A minibinder and its mutants against the repressor HrcA

The starting design was a 92-residue minibinder that laid its first two helices against the bacterial heat-inducible transcription repressor HrcA.

Target sequence: MAVALSRAELILKLIVEQYLADGLPVSSKLIAENQALAVSSATVRNTMVQLEQRGFIRSPHTSAGRVPTTSGIRLFIDKMLTMQPLSSRWQAEIQRRLVPTLPVSLLCQQAGQLLTNLTGCVAIISPPKASGREVRQIDLVRLASDRLLLVVIDEDGDILHRVIDCAQSIDSATLGKVLCLLNAALANGQWQDGIARLASIVRSESGCSQLLINTVLGQLSLDEFQQHQPLIFGQHQLLLSPEYQNSTALQQVSQLLEQPAGLINLLQQVTTDDHPKLILGKESGFVELAPVSLISQRYQTQPHRFIALLGPRRMNYAKLVPLVEACAHRLNLNLNRQNLSP

Starting binder: SNEELAEALVRQFKVVKEWIQKREAKLGGGLSPEEADQIRRLWLRHLLQDFIEEGALTEDDVDELIDVTIESPNEDLAEDVRAAMVRIAERN

Backbone model:
């Protein structure tokens, strides 16, 4: 269905498209040169006065031209943006890499990495699992005299790896004893309950066994905390963007990504249905986000889970929104398949 | 030691293989052979990634272990993994 745009809306669309392309104030003369519009510069000027009175464009301090306001860009996004179909190349990459039957944490890692690689944007994915992981298998594997690898496989098939640095070499008998105690404490139960049982067991231990069990306890507790944290990919991509030549803007965004709780709350609040949401940084209430824009989409309702891109203010929304939507769909398919439990 | 590593890998591969089989069974044969193979290989590579990063196994070692694990029946898995680890130790 074709969108019927008024003359004012069509002129706003042309202003926003030109501004997104080059970042420069837009003159009435430039807009009047558009052959599809077929109106005089005087008519364009009069319409631009009306758009300015309504708050959709403004005069910058240094130019006679106009730039869109946040409200103007918002109206463009809501009524005028035409999405580009996914390229065959991007469709093939999604099909090849985002297989919905993968373990959910691996699929989220693949999706985040694919998004940042294809787009040069930062990818943000809400936690892949609700709390209450259950342990299937724990191993401690010697890598070197002073290094062990903790491997935990949960009942959903997801795998945790953690390197443990040991101040003292652990003999094989102690390692075997600790491994037996870990499996006894954690088997057939929730992660939290197993941590409590292990904490009780460790009080009866001493020496190297106690130290190693306490170290493992710390890693399991840290992982439980981290399962509620977002996955963030491609933070270094901000360094490569031409729009972030100013180190102050880059510093602000980087700081926000290191302590992302406010950003996550924003994304959860605005991503309320199965349609992609475009969030202009100035709309966010966070000064740190003013130089960026976000595209976010929910991929699960209960619990509420989203996938998002964070990129330059003038990013290609028409191209990137369908990409986020396709990745969200693949994550959603994965969760529906896993919900077919016994 | 190589013996300790081999035994840990046997335990880990048995668990991952069992999980893959359960997931495939729940799908009722809905996976193509290519999808099933991709899932197995990605999961096993994910399991082995830190061994590569820590220098305990090379990329070629991991590829061999994945092939052995996929091709081996569950009852032979321990023997086949141990044999692969002996070959790996002799090369390194």
């Amino acid at each position: 269905m074709a969108v019927a745009l008024s003359r004012a809306e069509l002129i706003l669309k042309l202003i926003v498209e030109q501004y997104l392309a080059d970042g420069l104030p837009v003159s009435s003369k430039l807009i009047a040169e558009n052959q599809a519009l077929a109106v005089s510069s005087a008519t364009v000027r009069n319409t631009m006065v009306q758009l300015e009175q309504r708050g959709f464009i403004r005069s910058p301090h240094t130019s006679a031209g106009r730039v869109p306001t946040t409200s103007g860009i918002r109206l463009f996004i809501d009524k005028m943006l035409t999405m580009q179909p996914l390229s065959s190349r991007w469709q093939a990459e999604i099909q090849r890499r985002l297989v919905p039957t993968l373990p959910v944490s691996l699929l989220c890692q693949q999706a985040g990495q694919l998004l940042t690689n294809l787009t040069g944007c930062v990818a943000i994915i809400s936690p892949p699992k609700a709390s209450g992981r259950e342990v299937r298998q724990i191993d401690l594997v010697r890598l070197a005299s002073d290094r062990l690898l903790l491997v935990v496989i949960d009942e959903d098939g997801d795998i945790l790896h953690r390197v443990i640095d040991c101040a003292q070499s652990i003999d094989s008998a102690t390692l075997g004893k600790v491994l037996c105690l870990l499996n006894a404490a954690l088997a057939n139960g929730q992660w939290q309950d197993g941590i409590a049982r292990l904490a009780s067991i460790v009080r009866s231990e001493s020496g190297c066994s106690q130290l190693l069990i306490n170290t493992v306890l710390g890693q399991l507790s840290l992982d439980e905390f981290q399962q509620h944290q977002p996955l963030i990919f491609g933070q270094h991509q901000l360094l490569l963007s031409p729009e972030y030549q100013n180190s102050t803007a880059l510093q602000q965004v980087s700081q926000l990504l290191e302590q992302p709780a406010g950003l996550i709350n924003l994304l959860q609040q605005v991503t309320t249905d199965d349609h992609p949401k475009l969030i202009l940084g100035k709309e966010s209430g966070f000064v740190e986000l003013a130089p960026v824009s976000l595209i976010s989409q929910r991929y699960q309702t209960q619990p509420h889970r989203f996938i998002a891109l964070l990129g330059p203010r003038r990013m290609n929304y028409a191209k990137l929104v369908p990409l986020v939507e396709a990745c969200a769909h693949r994550l959603n398919l994965n969760l529906n398949r896993q919900n077919l439990s016994p | 030691s190589n013996e300790e590593l081999a035994e840990a890998l046997v335990r880990q591969f048995k668990v991952v293989k069992e999980w893959i089989q359960k997931r495939e069974a729940k799908l009722g044969g809905g996976l193509s052979p290519e999808e099933a193979d991709q899932i197995r290989r990605l999961w096993l590579r994910h399991l082995l990634q830190d061994f590569i990063e820590e220098g305990a196994l090379t990329e070629d070692d991991v590829d061999e272990l994945i092939d052995v694990t996929i091709e081996s029946p569950n009852e032979d898995l321990a023997e086949d993994v141990r044999a692969a680890m002996v070959r790996i130790a002799e090369r390194n």

Helix 1 crossed the target's strands, pairing with charged residues, and reached the loops around target E155 and T101. Helix 2 covered a largely nonpolar stretch running from target V99 past I159 to L143. All structures and binding effects described here were inferred by computation, not observed in experiments. Each mutant was made from the template, meaning the best design up to that point, and compared with it.

Mutant 1. Bearing K to F at position 26, the binder was predicted to bind HrcA less strongly. K26, on helix 1, had rested against target S341 near the C-terminus. The mutant could not be placed reliably, but a flexible, charged side chain may have suited this spot better than a rigid, nonpolar ring.

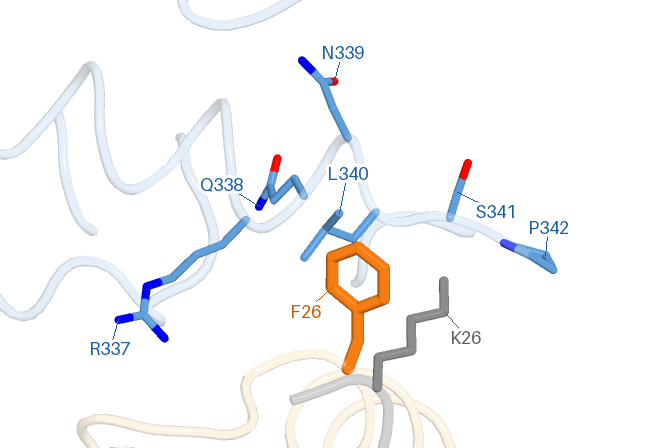
K to F at position 26, with the old side chain in gray, the new one in orange and target residues R337 through P342 in blue. Here and below, any dashes link polar atoms that lie close in one sampled model; the discussion ignores those that don't recur across predictions.

Mutant 2. Applied to the template, R to Y at position 11 was predicted to be detrimental to binding. R11, on helix 1, had formed a salt bridge with D139 on a target strand. No dependable pose emerged for tyrosine, which is neutral and presumably could not replace that charge pairing.

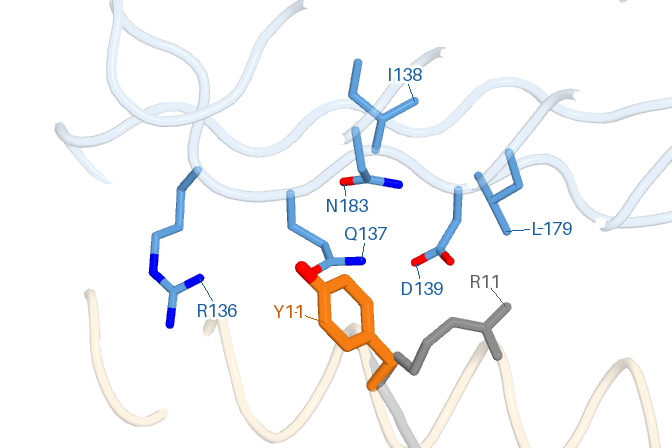
R to Y at position 11, near target Q137, D139 and L179.

Mutant 3. With W to R at position 19 in place, the modelled binder plausibly bound the target worse. W19, on helix 1, had packed against target D156 and G157 and hydrogen-bonded to the backbone of E155. Arginine's placement was uncertain. Although this loop is acidic, the result suggested that a flat ring against it mattered more than an opposite charge.

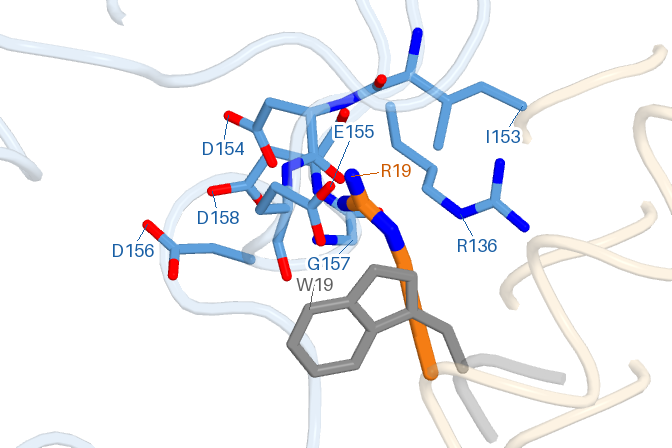
W to R at position 19, beside target R136 and I153 through D158.

Mutant 4. In the prediction, E to K at position 54 seemed to hurt binding. E54, on helix 2, had lain against target L143 and V163 while forming a salt bridge with R147. The new contacts were unresolved, but lysine probably turned that attraction into repulsion.

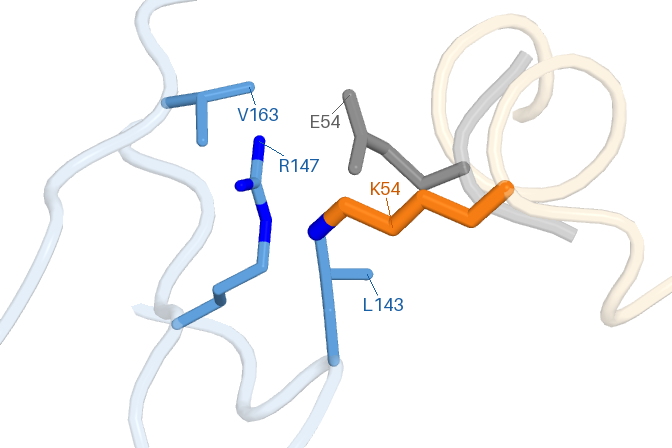
E to K at position 54, with target L143, R147 and V163.

Mutant 5. After R to K at position 11, the computed affinity was lower. Lysine kept the positive charge that had paired with target D139, yet gave no trustworthy pose. Taken with the tyrosine mutant, this suggested that the site needed arginine's reach or its broad, hydrogen-bonding guanidinium group.

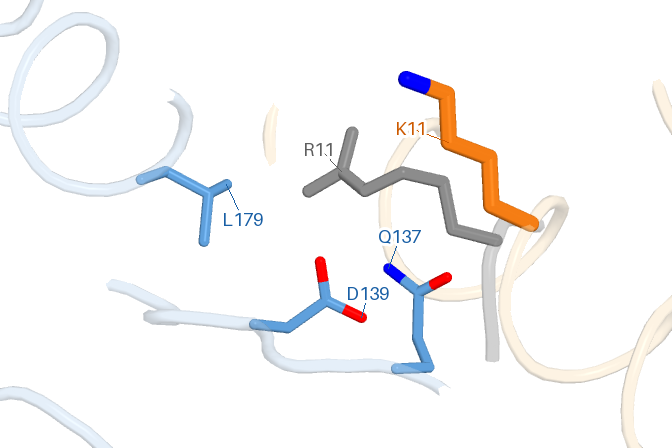
R to K at position 11, with target Q137, D139 and L179.

Mutant 6. The mutant with W to F at position 19 was predicted to perform better than the template. F19 gave up the hydrogen bond to the target's E155 backbone, but packed against R136 and E155 as well as D156 and G157. Binder R23 also gained a hydrogen bond to the backbone of target L102. The smaller ring may have let helix 1 settle more snugly while keeping the aromatic face that arginine lacked. This mutant became the template.

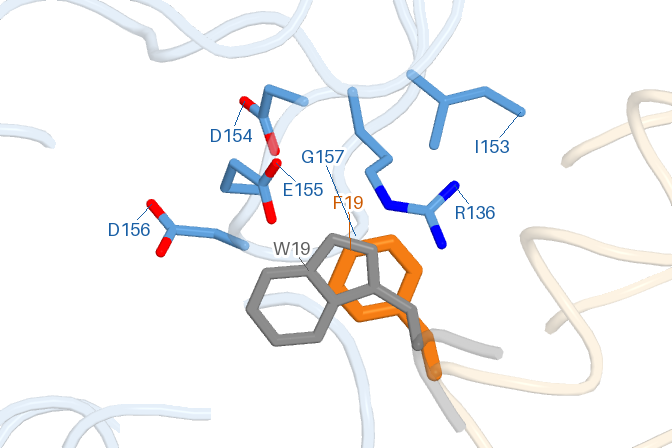
W to F at position 19, beside target R136, E155, D156 and G157.

Mutant 7. Carrying R to E at position 23, the binder was expected to bind far less strongly. R23, on helix 1, had hydrogen-bonded to the backbone of target T101, L102 and D156, and had leaned on T101 and Q338. The mutant's position was unclear. Glutamate cannot donate hydrogen bonds to backbone carbonyls, so this link between target loops was probably lost.

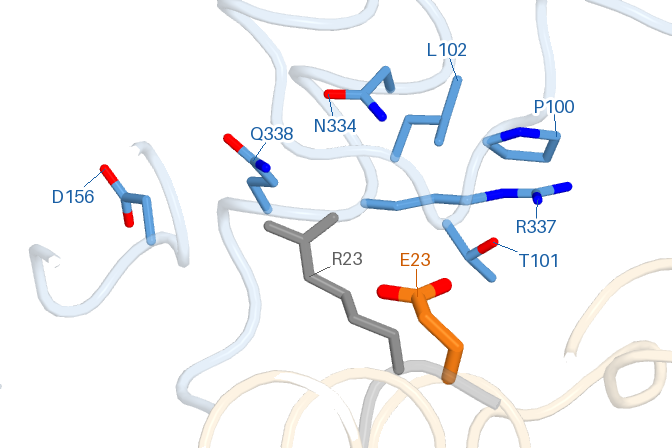
R to E at position 23, among target T101, L102, D156 and Q338.

Mutant 8. The replacement R to V at position 23 was predicted to be highly detrimental to binding. Valine is short and nonpolar, with no means of reproducing arginine's bonds to the target backbone, and no convincing complex was obtained. Since a neutral residue also fared badly, the loss of arginine itself likely explained much of both results.

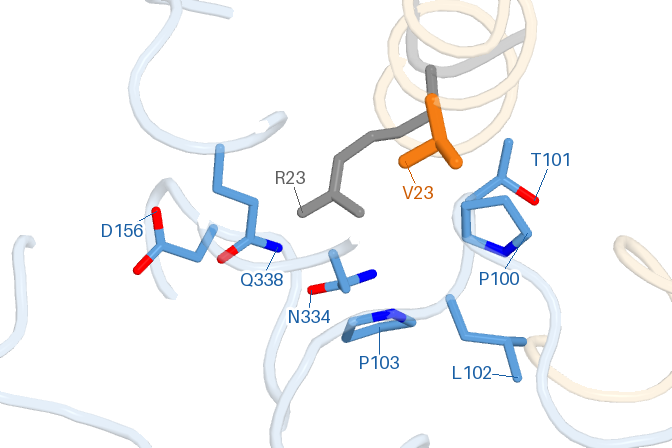
R to V at position 23, among target P100 through P103 and D156.

Mutant 9. With E to R at position 18, the binder plausibly bound much worse, according to the prediction. E18, on helix 1, had made a salt bridge with target R136. The new arginine's contacts could not be assigned, but the reversal presumably set like charges against each other.

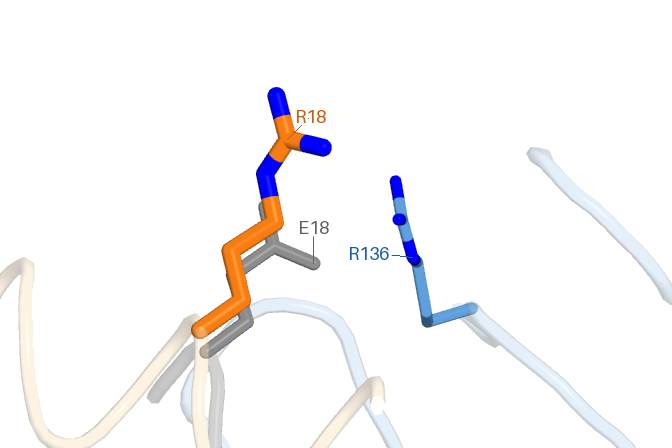
E to R at position 18, with target R136.

Mutant 10. As modelled, V to D at position 15 seemed to hurt binding severely. V15, on helix 1, had nestled against target R136, Q137 and I153. The mutant had no well-defined pose. The cost of stripping water from a carboxylate beside I153 may have outweighed any attraction to R136.

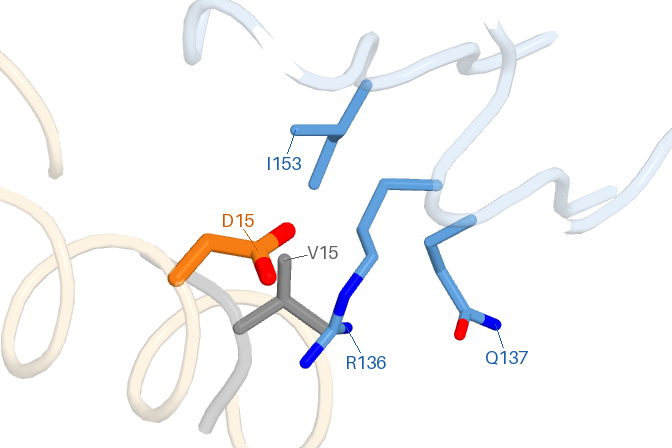
V to D at position 15, with target R136, Q137 and I153.

Mutant 11. After L to Y at position 47, the predicted affinity was much lower. L47, on helix 2, had packed against target I159, while its backbone hydrogen-bonded to target H161. The larger, more polar tyrosine might have crowded this close approach, though the structure was too uncertain to show it.

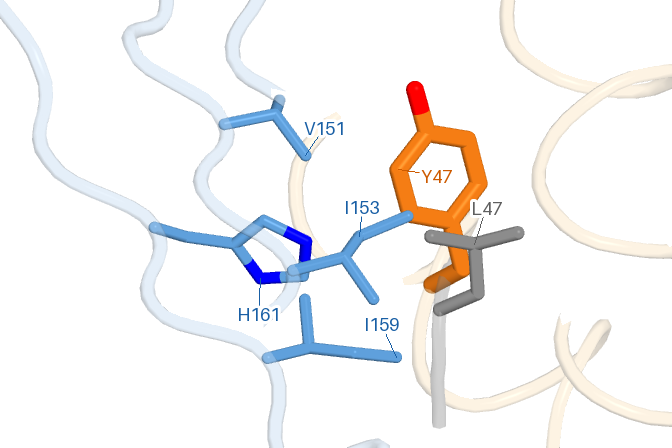
L to Y at position 47, near target V151, I153, I159 and H161.

Mutant 12. Against HrcA, the mutant with E to D at position 54 was computed to perform far worse than the template. Aspartate kept the charge but was a methylene shorter, and where it sat remained in doubt. Together with the lysine mutant, this implied a need for both negative charge and enough length to pass over target L143 and V163 to R147.

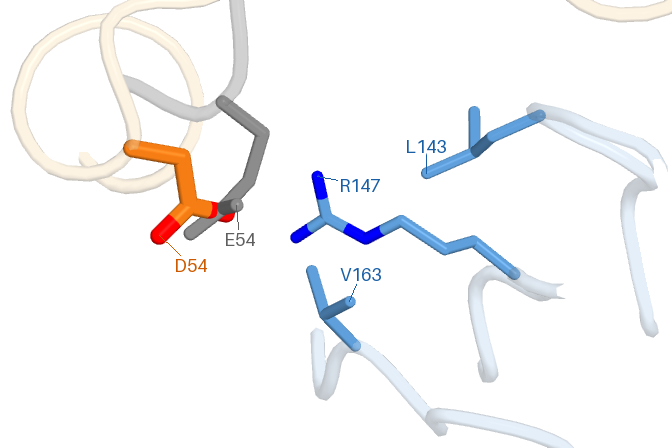
E to D at position 54, with target L143, R147 and V163.

Mutant 13. Bearing K to Y at position 26, the binder was predicted to bind much less strongly. In the current template, K26 touched target L340 and hydrogen-bonded to the backbone of S341. Like phenylalanine, tyrosine yielded no reliable arrangement, suggesting that a bulky ring fitted poorly by the target's tail even with a hydroxyl group.

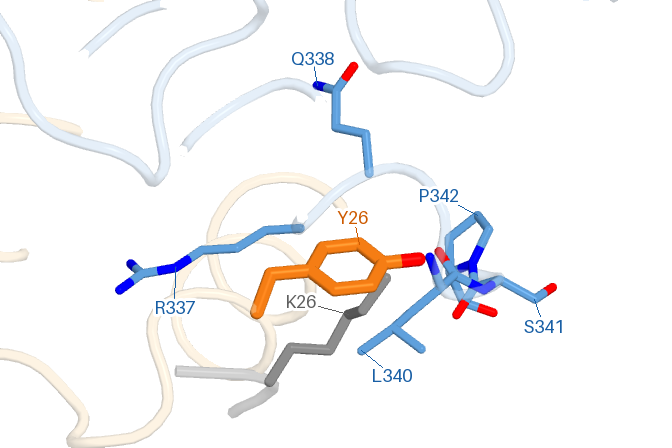
K to Y at position 26, near target R337, L340, S341 and P342.

Mutant 14. Applied to the template, D to P at position 50 was predicted to be highly beneficial for binding. Both residues packed from helix 2 against target L149 and H161. Elsewhere, binder K26 gained contact with target P342, binder Q38 hydrogen-bonded to the backbone of target R96, and binder R23 lost its contact with target Q338. Removing a charge beside the nonpolar L149 may have helped. Proline usually strains a helix and could also have reshaped this one, so the contacts alone did not settle the cause. The replacement was carried forward alongside F19.

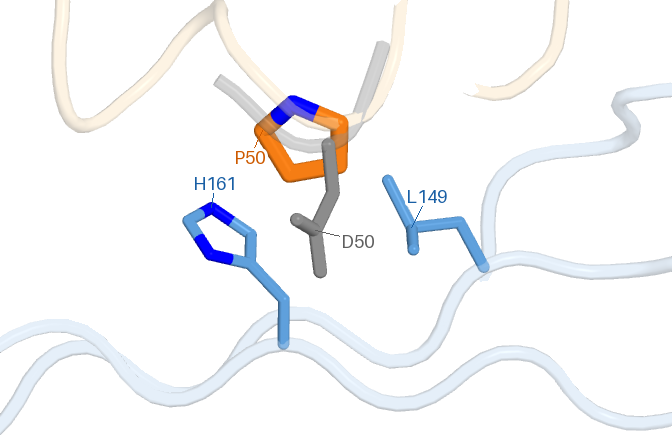
D to P at position 50, with target L149 and H161.

Mutant 15. With I to G at position 39 in place, the modelled binder plausibly bound the target better. I39, on helix 2, had packed against target V99, whereas glycine only grazed V99, T101 and L102. Binder L27 gained packing against target P100, binder L42 met target R97, and binder E35 formed a salt bridge with target R330, while binder K26 left target P342. Removing the side chain perhaps let the surrounding surface move closer. This replacement was also kept.

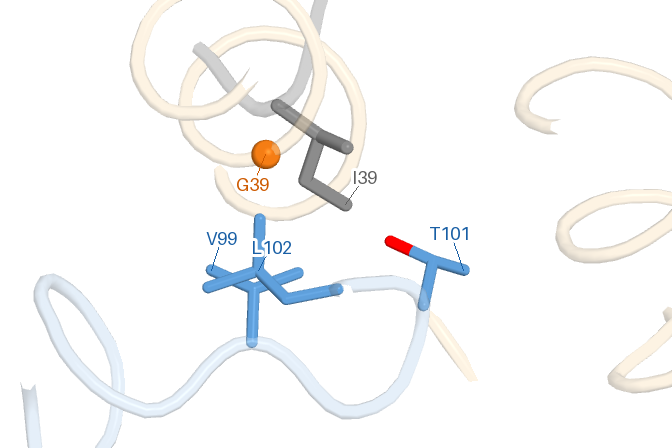
I to G at position 39, with target V99, T101 and L102.

The best design overall combined W to F at position 19, D to P at position 50 and I to G at position 39. It was predicted to bind far better than the start, with a confidently modelled interface.

Final binder: SNEELAEALVRQFKVVKEFIQKREAKLGGGLSPEEADQGRRLWLRHLLQPFIEEGALTEDDVDELIDVTIESPNEDLAEDVRAAMVRIAERN

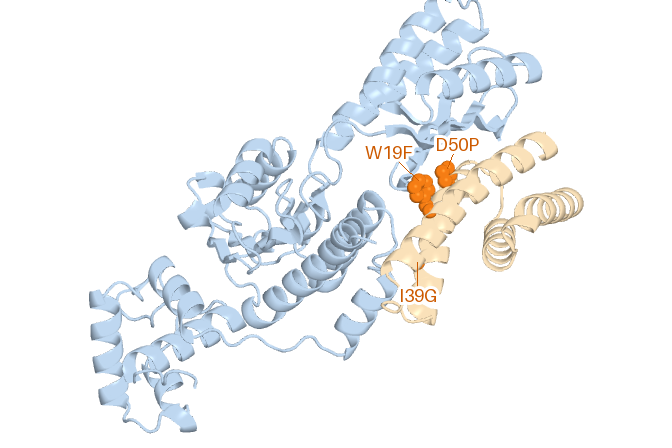
The whole final complex, with the target in pale blue, the binder in pale orange and the side chains that differ from the start as orange spheres.

On binder helix 1, the predictions favored arginine at 11 for target D139, glutamate at 18 for target R136, and arginine at 23 for the backbone of the target's loops. Between these, they favored a small nonpolar residue at 15 and a compact aromatic ring at 19. Lysine was preferred to aromatics at 26, although it was not among the final contacts.

On helix 2, they favored leucine at 47 against target I159, proline over aspartate at 50 against target L149, and the full length of glutamate at 54 for target R147. Glycine was preferred at 39, though tried only with P50 present. Binder L42, W43, H46 and F51 added packing but were never varied. The predictions argued against reversing or shortening the salt-bridging residues, removing the hydrogen-bond donors at 23, putting charge at 15 or 19, and adding bulky rings at 26 or 47.